User: The target is the biopolymer transporter ExbD from Actinomycetota, possibly just one domain of it: MPERYDLRAMQYGPDPMMFFEDTFNRISAELNPGQEATVVVNPEKMNEPVAQIANLAEASGLSVIMVRETASDEAVIEVKKRAA

The starting nanobody is: EVQLQASGGGFVQPGGSLRLSCAASGYKTYFPVVGWFRQAPGKEREFVSAIYSGGGTTTYYADSVKGRFTISRDNSKNTVYLQMNSLRAEDTATYYCAPLRNPDGPRSIGEYGYWGQGTQVTVSS

The two are predicted to dock like this:
Amino acid sequence: MPERYDLRAMQYGPDPMMFFEDTFNRISAELNPGQEATVVVNPEKMNEPVAQIANLAEASGLSVIMVRETASDEAVIEVKKRAA
Amino acid sequence: EVQLQASGGGFVQPGGSLRLSCAASGYKTYFPVVGWFRQAPGKEREFVSAIYSGGGTTTYYADSVKGRFTISRDNSKNTVYLQMNSLRAEDTATYYCAPLRNPDGPRSIGEYGYWGQGTQVTVSS
């Protein structure tokens, strides 16, 4: 089963890019190689496009599978931890 | 559900060019890895090209199309293109595009899903 990280209620701070860099590093550390995860974010809390935020996961060893914006306050990012 | 739709096929003489397009049927869905495949009558669907836009841009080509075909992506239109130059009769096929479901296998057809309808390319004198 894919893990689920619902980040919609969190405060992203004055620099959402830094928040998500740190958060994807933590998520990656919690996953096993090949494990999938769903990360849910609120696009209204940031000015950056969701795809740009999602791409930060790549530097943490998480490949982005899909980004889908389902509502003005909800976007879903599917990731998979790369094999070591 | 979301599918990638190929378009832009047609009839062309040998040595000619065509540009194929691949776009999602729904908006606001982005797939970082998209691949092109083709199938001639009586043959299995084969890999043509793929583009991986994660952590930078990486492109892949089948040996039979290297130097003639170019894959590219326009993120503002959420569209992937396949520019086909120096077309040959052997390029005649139905061309399909699909998103990659397993990032570790961009050349492997089994790692792609959500196949849409293809677009016909016919290269003949």

Where is the site?

Advisor: It spans the target's helix residues A54, N55, E58 and A59, strand residues E36, S63 to E69, E78, K80 and K81, and loop residues R82 to A84. Numbering is sequential along each chain, not an antibody scheme. Every structure and outcome here is computed, with no lab measurement behind it.

User: What do N102→W and P103→F do in the nanobody's CDR3?

Advisor: The starting design has no reliable pose, so neither residue has a known contact. This mutant is predicted to bind worse. It also lacks a trustworthy pose, leaving no contacts to explain why, and the start remains the best design so far.

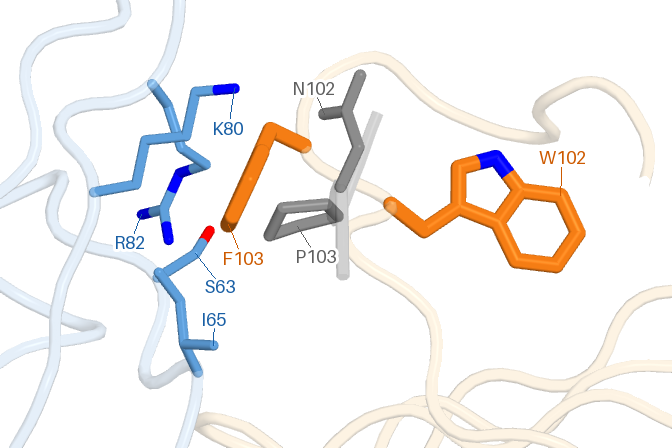
N102→W and P103→F near target S63, I65, K80 and R82, with old side chains gray, new ones orange and target residues blue. The close-ups each come from a single predicted structure, whose polar contacts are dashed; the text counts only contacts that most of the models share.

User: What about V33→T in CDR1, with Y52→R and G54→I in CDR2?

Advisor: Again, the old residues have no dependable contacts. The modelled interaction gets stronger, and all three swaps carry forward. R52 forms a salt bridge with target E58, while I54 rests against target A54, N55, E58 and V64. T33 makes no consistent contact. A charge pair beside a hydrophobic contact plausibly anchors CDR2 on the helix, though no swap is tested alone.

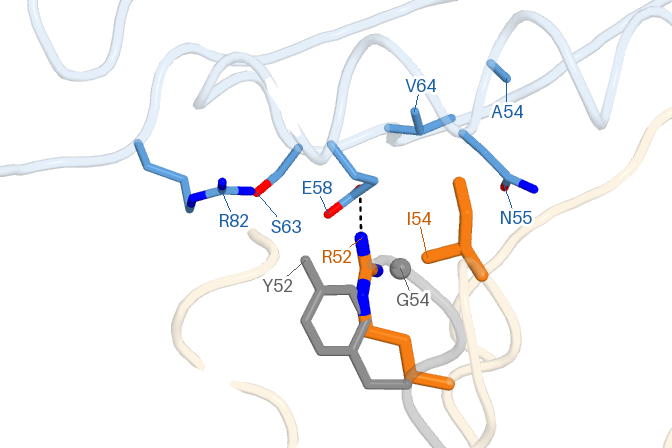
G54→I and Y52→R with target A54, N55, E58, S63, V64 and R82.

User: And K28→Y with G55→H?

Advisor: In CDR1, K28 shares a backbone hydrogen bond with target E69, and in CDR2, G55 grazes target N55. The pair is predicted to impair binding and is dropped. The pose becomes uncertain. Losing a positive charge near the acidic E69 may matter, but the histidine could equally be responsible.

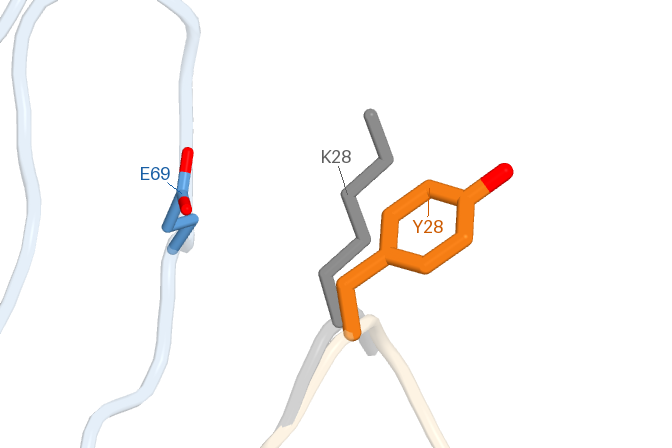
K28→Y beside target E69.

User: How do Y30→F and D104→E fare?

Advisor: The nanobody's Y30 pairs its backbone with that of target V67, and D104 just reaches target A83. Predicted binding improves, making this the best design so far. F30 keeps the hydrogen bond and also packs against V67, while E104 hydrogen-bonds to A83's backbone. Removing the hydroxyl may suit the nonpolar valine, and glutamate's extra carbon probably supplies reach. Either could account for the gain.

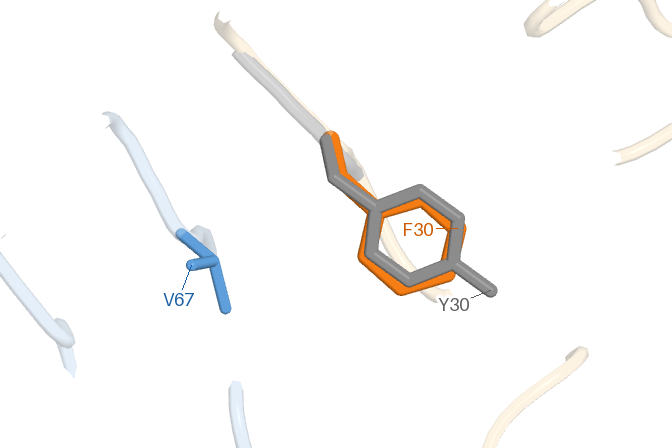
Y30→F beside target V67.

User: What happens with F30→W and P103→Y?

Advisor: F30 has those contacts with target V67, and P103 lies against target S63 and I65. The modelled interaction gets weaker, so neither swap stays. W30 retains both V67 contacts. Y103 hydrogen-bonds to S63 and touches target R82, but leaves I65. Proline's stiffening of the loop may be worth more than the new bond, though the larger ring at 30 could also cost something.

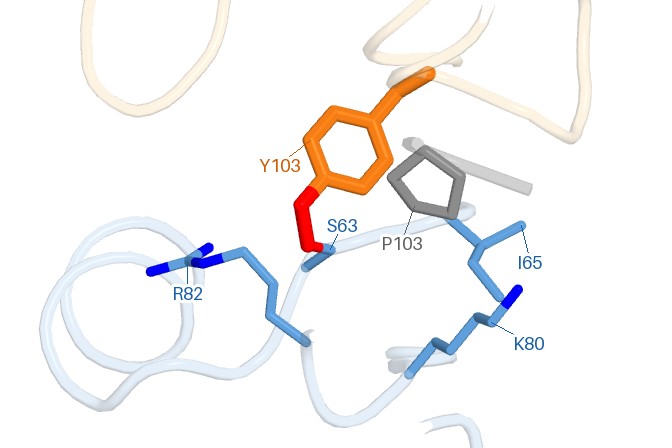
P103→Y with target S63, I65, K80 and R82.

User: What about F31→V with R101→K?

Advisor: F31 sits on target M66, while R101 lies along target I65 and forms a salt bridge with target E78. This mutant is predicted to bind worse and is set aside. V31 only brushes I65, although the nanobody's V2 now meets M66. K101 loses the salt bridge and merely skims target E36, I65 and K80. Valine is probably too short, and lysine keeps the charge but lacks arginine's broad hydrogen-bonding tip.

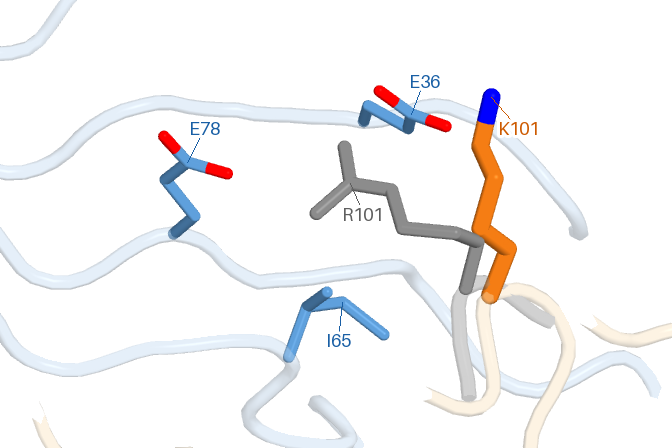
R101→K with target E36, I65 and E78.

User: And G55→L with G105→R?

Advisor: G55 has only its light touch on target N55, and G105 in CDR3 has no lasting contact. These swaps are predicted to improve binding, and both are kept. L55 spreads over target N55, E58 and A59, plausibly covering helix surface that glycine leaves bare. R105 finds no regular partner, but nearby N102 now packs against target K80 and E104 against target R82, so an indirect contribution is possible.

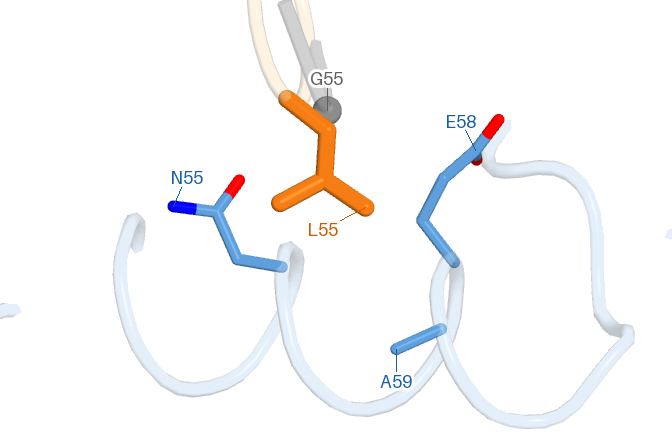
G55→L with target N55, E58 and A59.

User: What do P32→I and R52→K do?

Advisor: P32 nestles against target V64 and I65. R52 holds its salt bridge to target E58 and also hydrogen-bonds to V64's backbone. The modelled interaction gets much weaker, and the best design so far stands. I32 keeps the packing and even adds a backbone hydrogen bond with I65, but K52 holds no steady contact. In CDR3, N102 loses target K80 and E104 its bond to target A83. The likelier cause is lysine, whose single amino group cannot easily link helix and strand as arginine does.

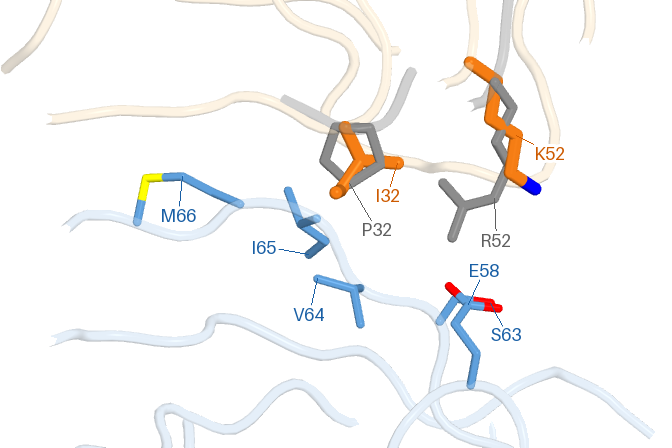
P32→I and R52→K with target E58, S63, V64, I65 and M66.

User: How about I54→N with P103→Q?

Advisor: I54 fits against target A54, E58 and V64, and P103 against target S63. Predicted binding is far worse, so both are discarded. No convincing pose remains. A polar amide probably suits the patch around A54 and V64 poorly, and losing proline may loosen CDR3 as well.

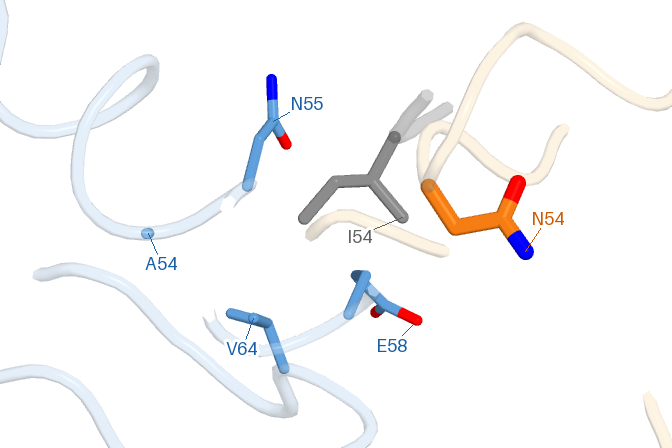
I54→N with target A54, N55, E58 and V64.

User: What if P103→Y comes with L55→R?

Advisor: P103 touches target S63, and L55 covers target N55, E58 and A59. The combination is predicted to impair binding severely and is not kept. R55 contacts only E58, without a salt bridge. Y103 meets S63 and target R82 and bonds to target A83's backbone. T29 gains a hydrogen bond to target R68, and N102 trades packing on target K80 for one. However, R52 loses its bond to target V64. The added polar contacts apparently cannot make up for a looser CDR2.

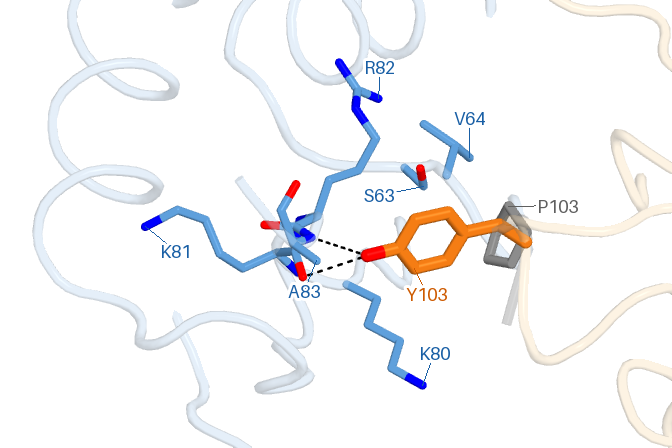
P103→Y with target S63, V64, K80, K81, R82 and A83.

User: And R52→G with R101→S?

Advisor: R52 links target E58 to the backbone of target V64. R101 lies on target I65 and now has salt bridges to both target E36 and E78. The modelled interaction weakens sharply, and the arginines stay. The mutant has no settled pose, presumably because these small, neutral residues cannot pair with the glutamates. Each swap's share is unknown.

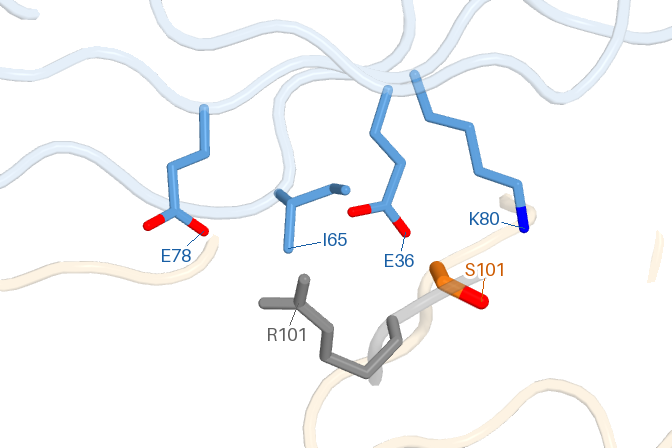
R101→S with target E36, I65, E78 and K80.

User: What about F30→Y, I54→G and L55→V together?

Advisor: F30 packs and backbone-pairs with target V67, while I54 and L55 cover the target's helix between A54 and A59, plus V64. This mutant is predicted to bind much worse and is dropped. Y30 keeps only the backbone bond, G54 scarcely reaches target N55, and V55 has no stable contact. R52 loses its V64 bond and sits near the like-charged target R82, and N102 leaves target K80. The hydrophobic bulk at 54 and 55 may help hold R52 in position.

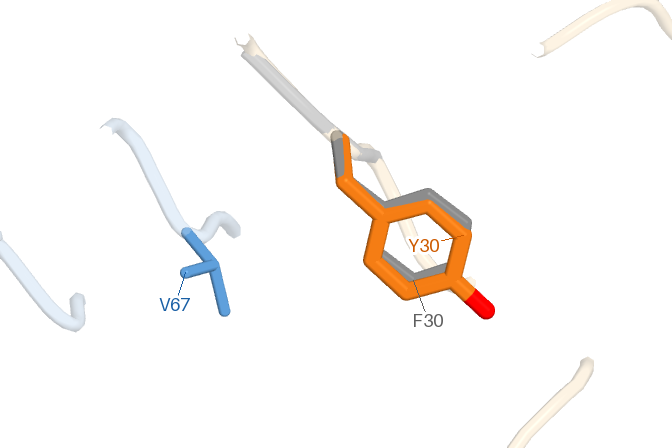
F30→Y beside target V67.

User: What comes of L55→N, L100→Y and P103→K?

Advisor: L55 lies on the target's helix, L100 in CDR3 grazes target I65, and P103 rests on target S63. Binding is predicted to be far worse, and none carries forward. The nanobody adopts a different pose. Its N55 brushes target R4, Y100 meets target E30, and K103 lies against target E30, L31 and N32, close to the positive charge of target K81. The relocation suggests that the original fit is disrupted, without showing which swap is responsible.

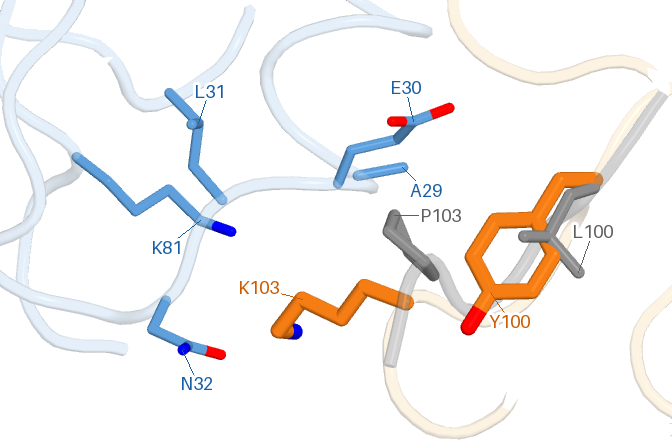
P103→K and L100→Y with target A29, E30, L31, N32 and K81, the earlier binder superimposed on the mutant.

User: And T29→Y with L100→R?

Advisor: T29 in CDR1 packs against target M66, and L100 has its faint contact with target I65. The modelled interaction gets much weaker, so the best design so far is unchanged. The pose is too uncertain to read contacts from. Either larger side chain might crowd the target's strand.

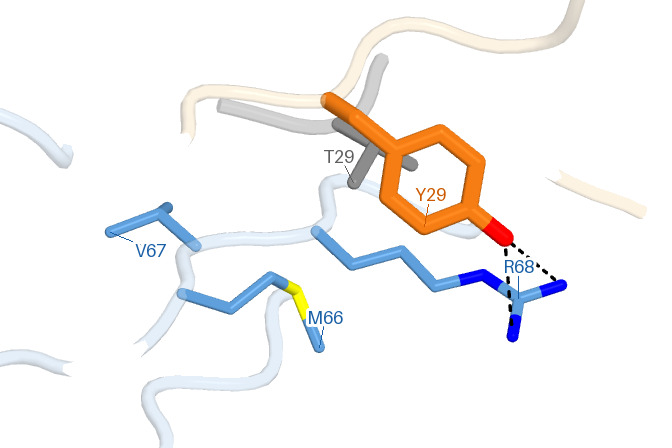
T29→Y with target M66, V67 and R68.

User: How do T57→V and L100→A fare?

Advisor: T57 in CDR2 has no persistent target contact, and L100 only skims target I65. This mutant is predicted to bind better and becomes the best design so far. V57 still has no steady partner, and A100 still skims I65, so contacts do not explain the gain. A preference for something small at 100 would fit the tyrosine and arginine results, but remains a guess.

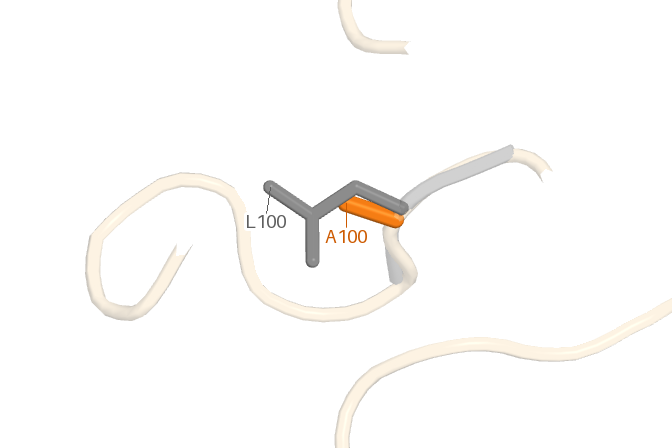
L100→A, with no target residue near enough to be drawn.

User: What about R101→T with P103→S?

Advisor: R101 bridges target E36 and E78 and lies on target I65, while P103 contacts target S63. The swaps are predicted to impair binding greatly and are rejected. T101 hardly touches I65 and target K80, and S103 hardly touches target E58 and S63. Although I54 gains target N55, P32 loses I65, R52 its bond to target V64, and L55 target A59. Weakening CDR3's hold seems to unsettle the other loops too.

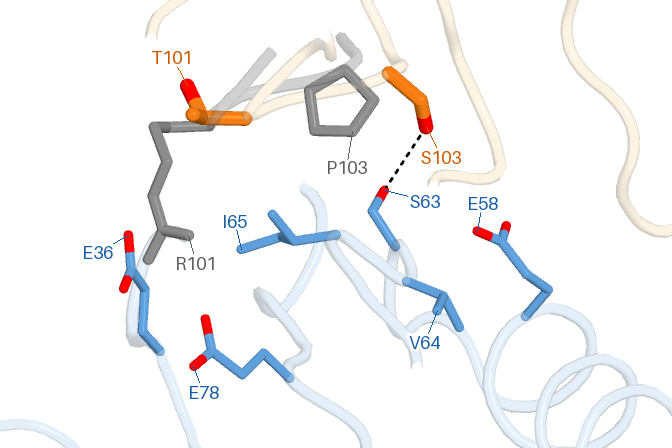
R101→T and P103→S with target E36, E58, S63, V64, I65 and E78.

User: Which design is best overall?

Advisor: The one carrying Y30→F, V33→T, Y52→R, G54→I, G55→L, T57→V, L100→A, D104→E and G105→R. It has a confident modelled interface and is predicted to bind far better than the start: EVQLQASGGGFVQPGGSLRLSCAASGYKTFFPTVGWFRQAPGKEREFVSAIRSILGVTTYYADSVKGRFTISRDNSKNTVYLQMNSLRAEDTATYYCAPARNPERPRSIGEYGYWGQGTQVTVSS

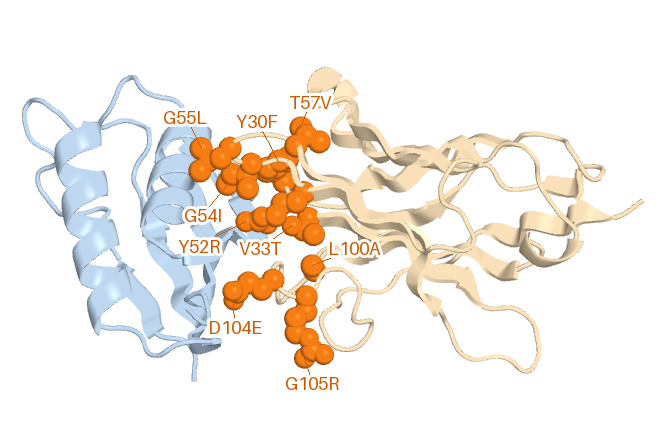
The whole final complex, with the target pale blue, the nanobody pale orange and side chains that differ from the start as orange spheres.

User: What does this target want from a binder?

Advisor: The predictions favor a CDR1 that runs along the target's strand, with backbone hydrogen bonds from K28 to target E69 and from F30 to target V67. T29 and F31 cover target M66, and P32 covers target V64 and I65.

In CDR2, they favor arginine at 52 for target E58 and the V64 backbone, with isoleucine at 54 and leucine at 55 against the helix. In CDR3, they favor arginine at 101 for target E36 and E78, N102 against target K80, proline at 103 against target S63, and glutamate at 104 reaching target R82 and A83.

They argue against replacing either of those arginines, even with lysine, putting small or polar residues at 54 or 55, enlarging 29 or 100, and giving up P103. Since every mutant combines swaps, these preferences are inferred from patterns, and none is established for a single position.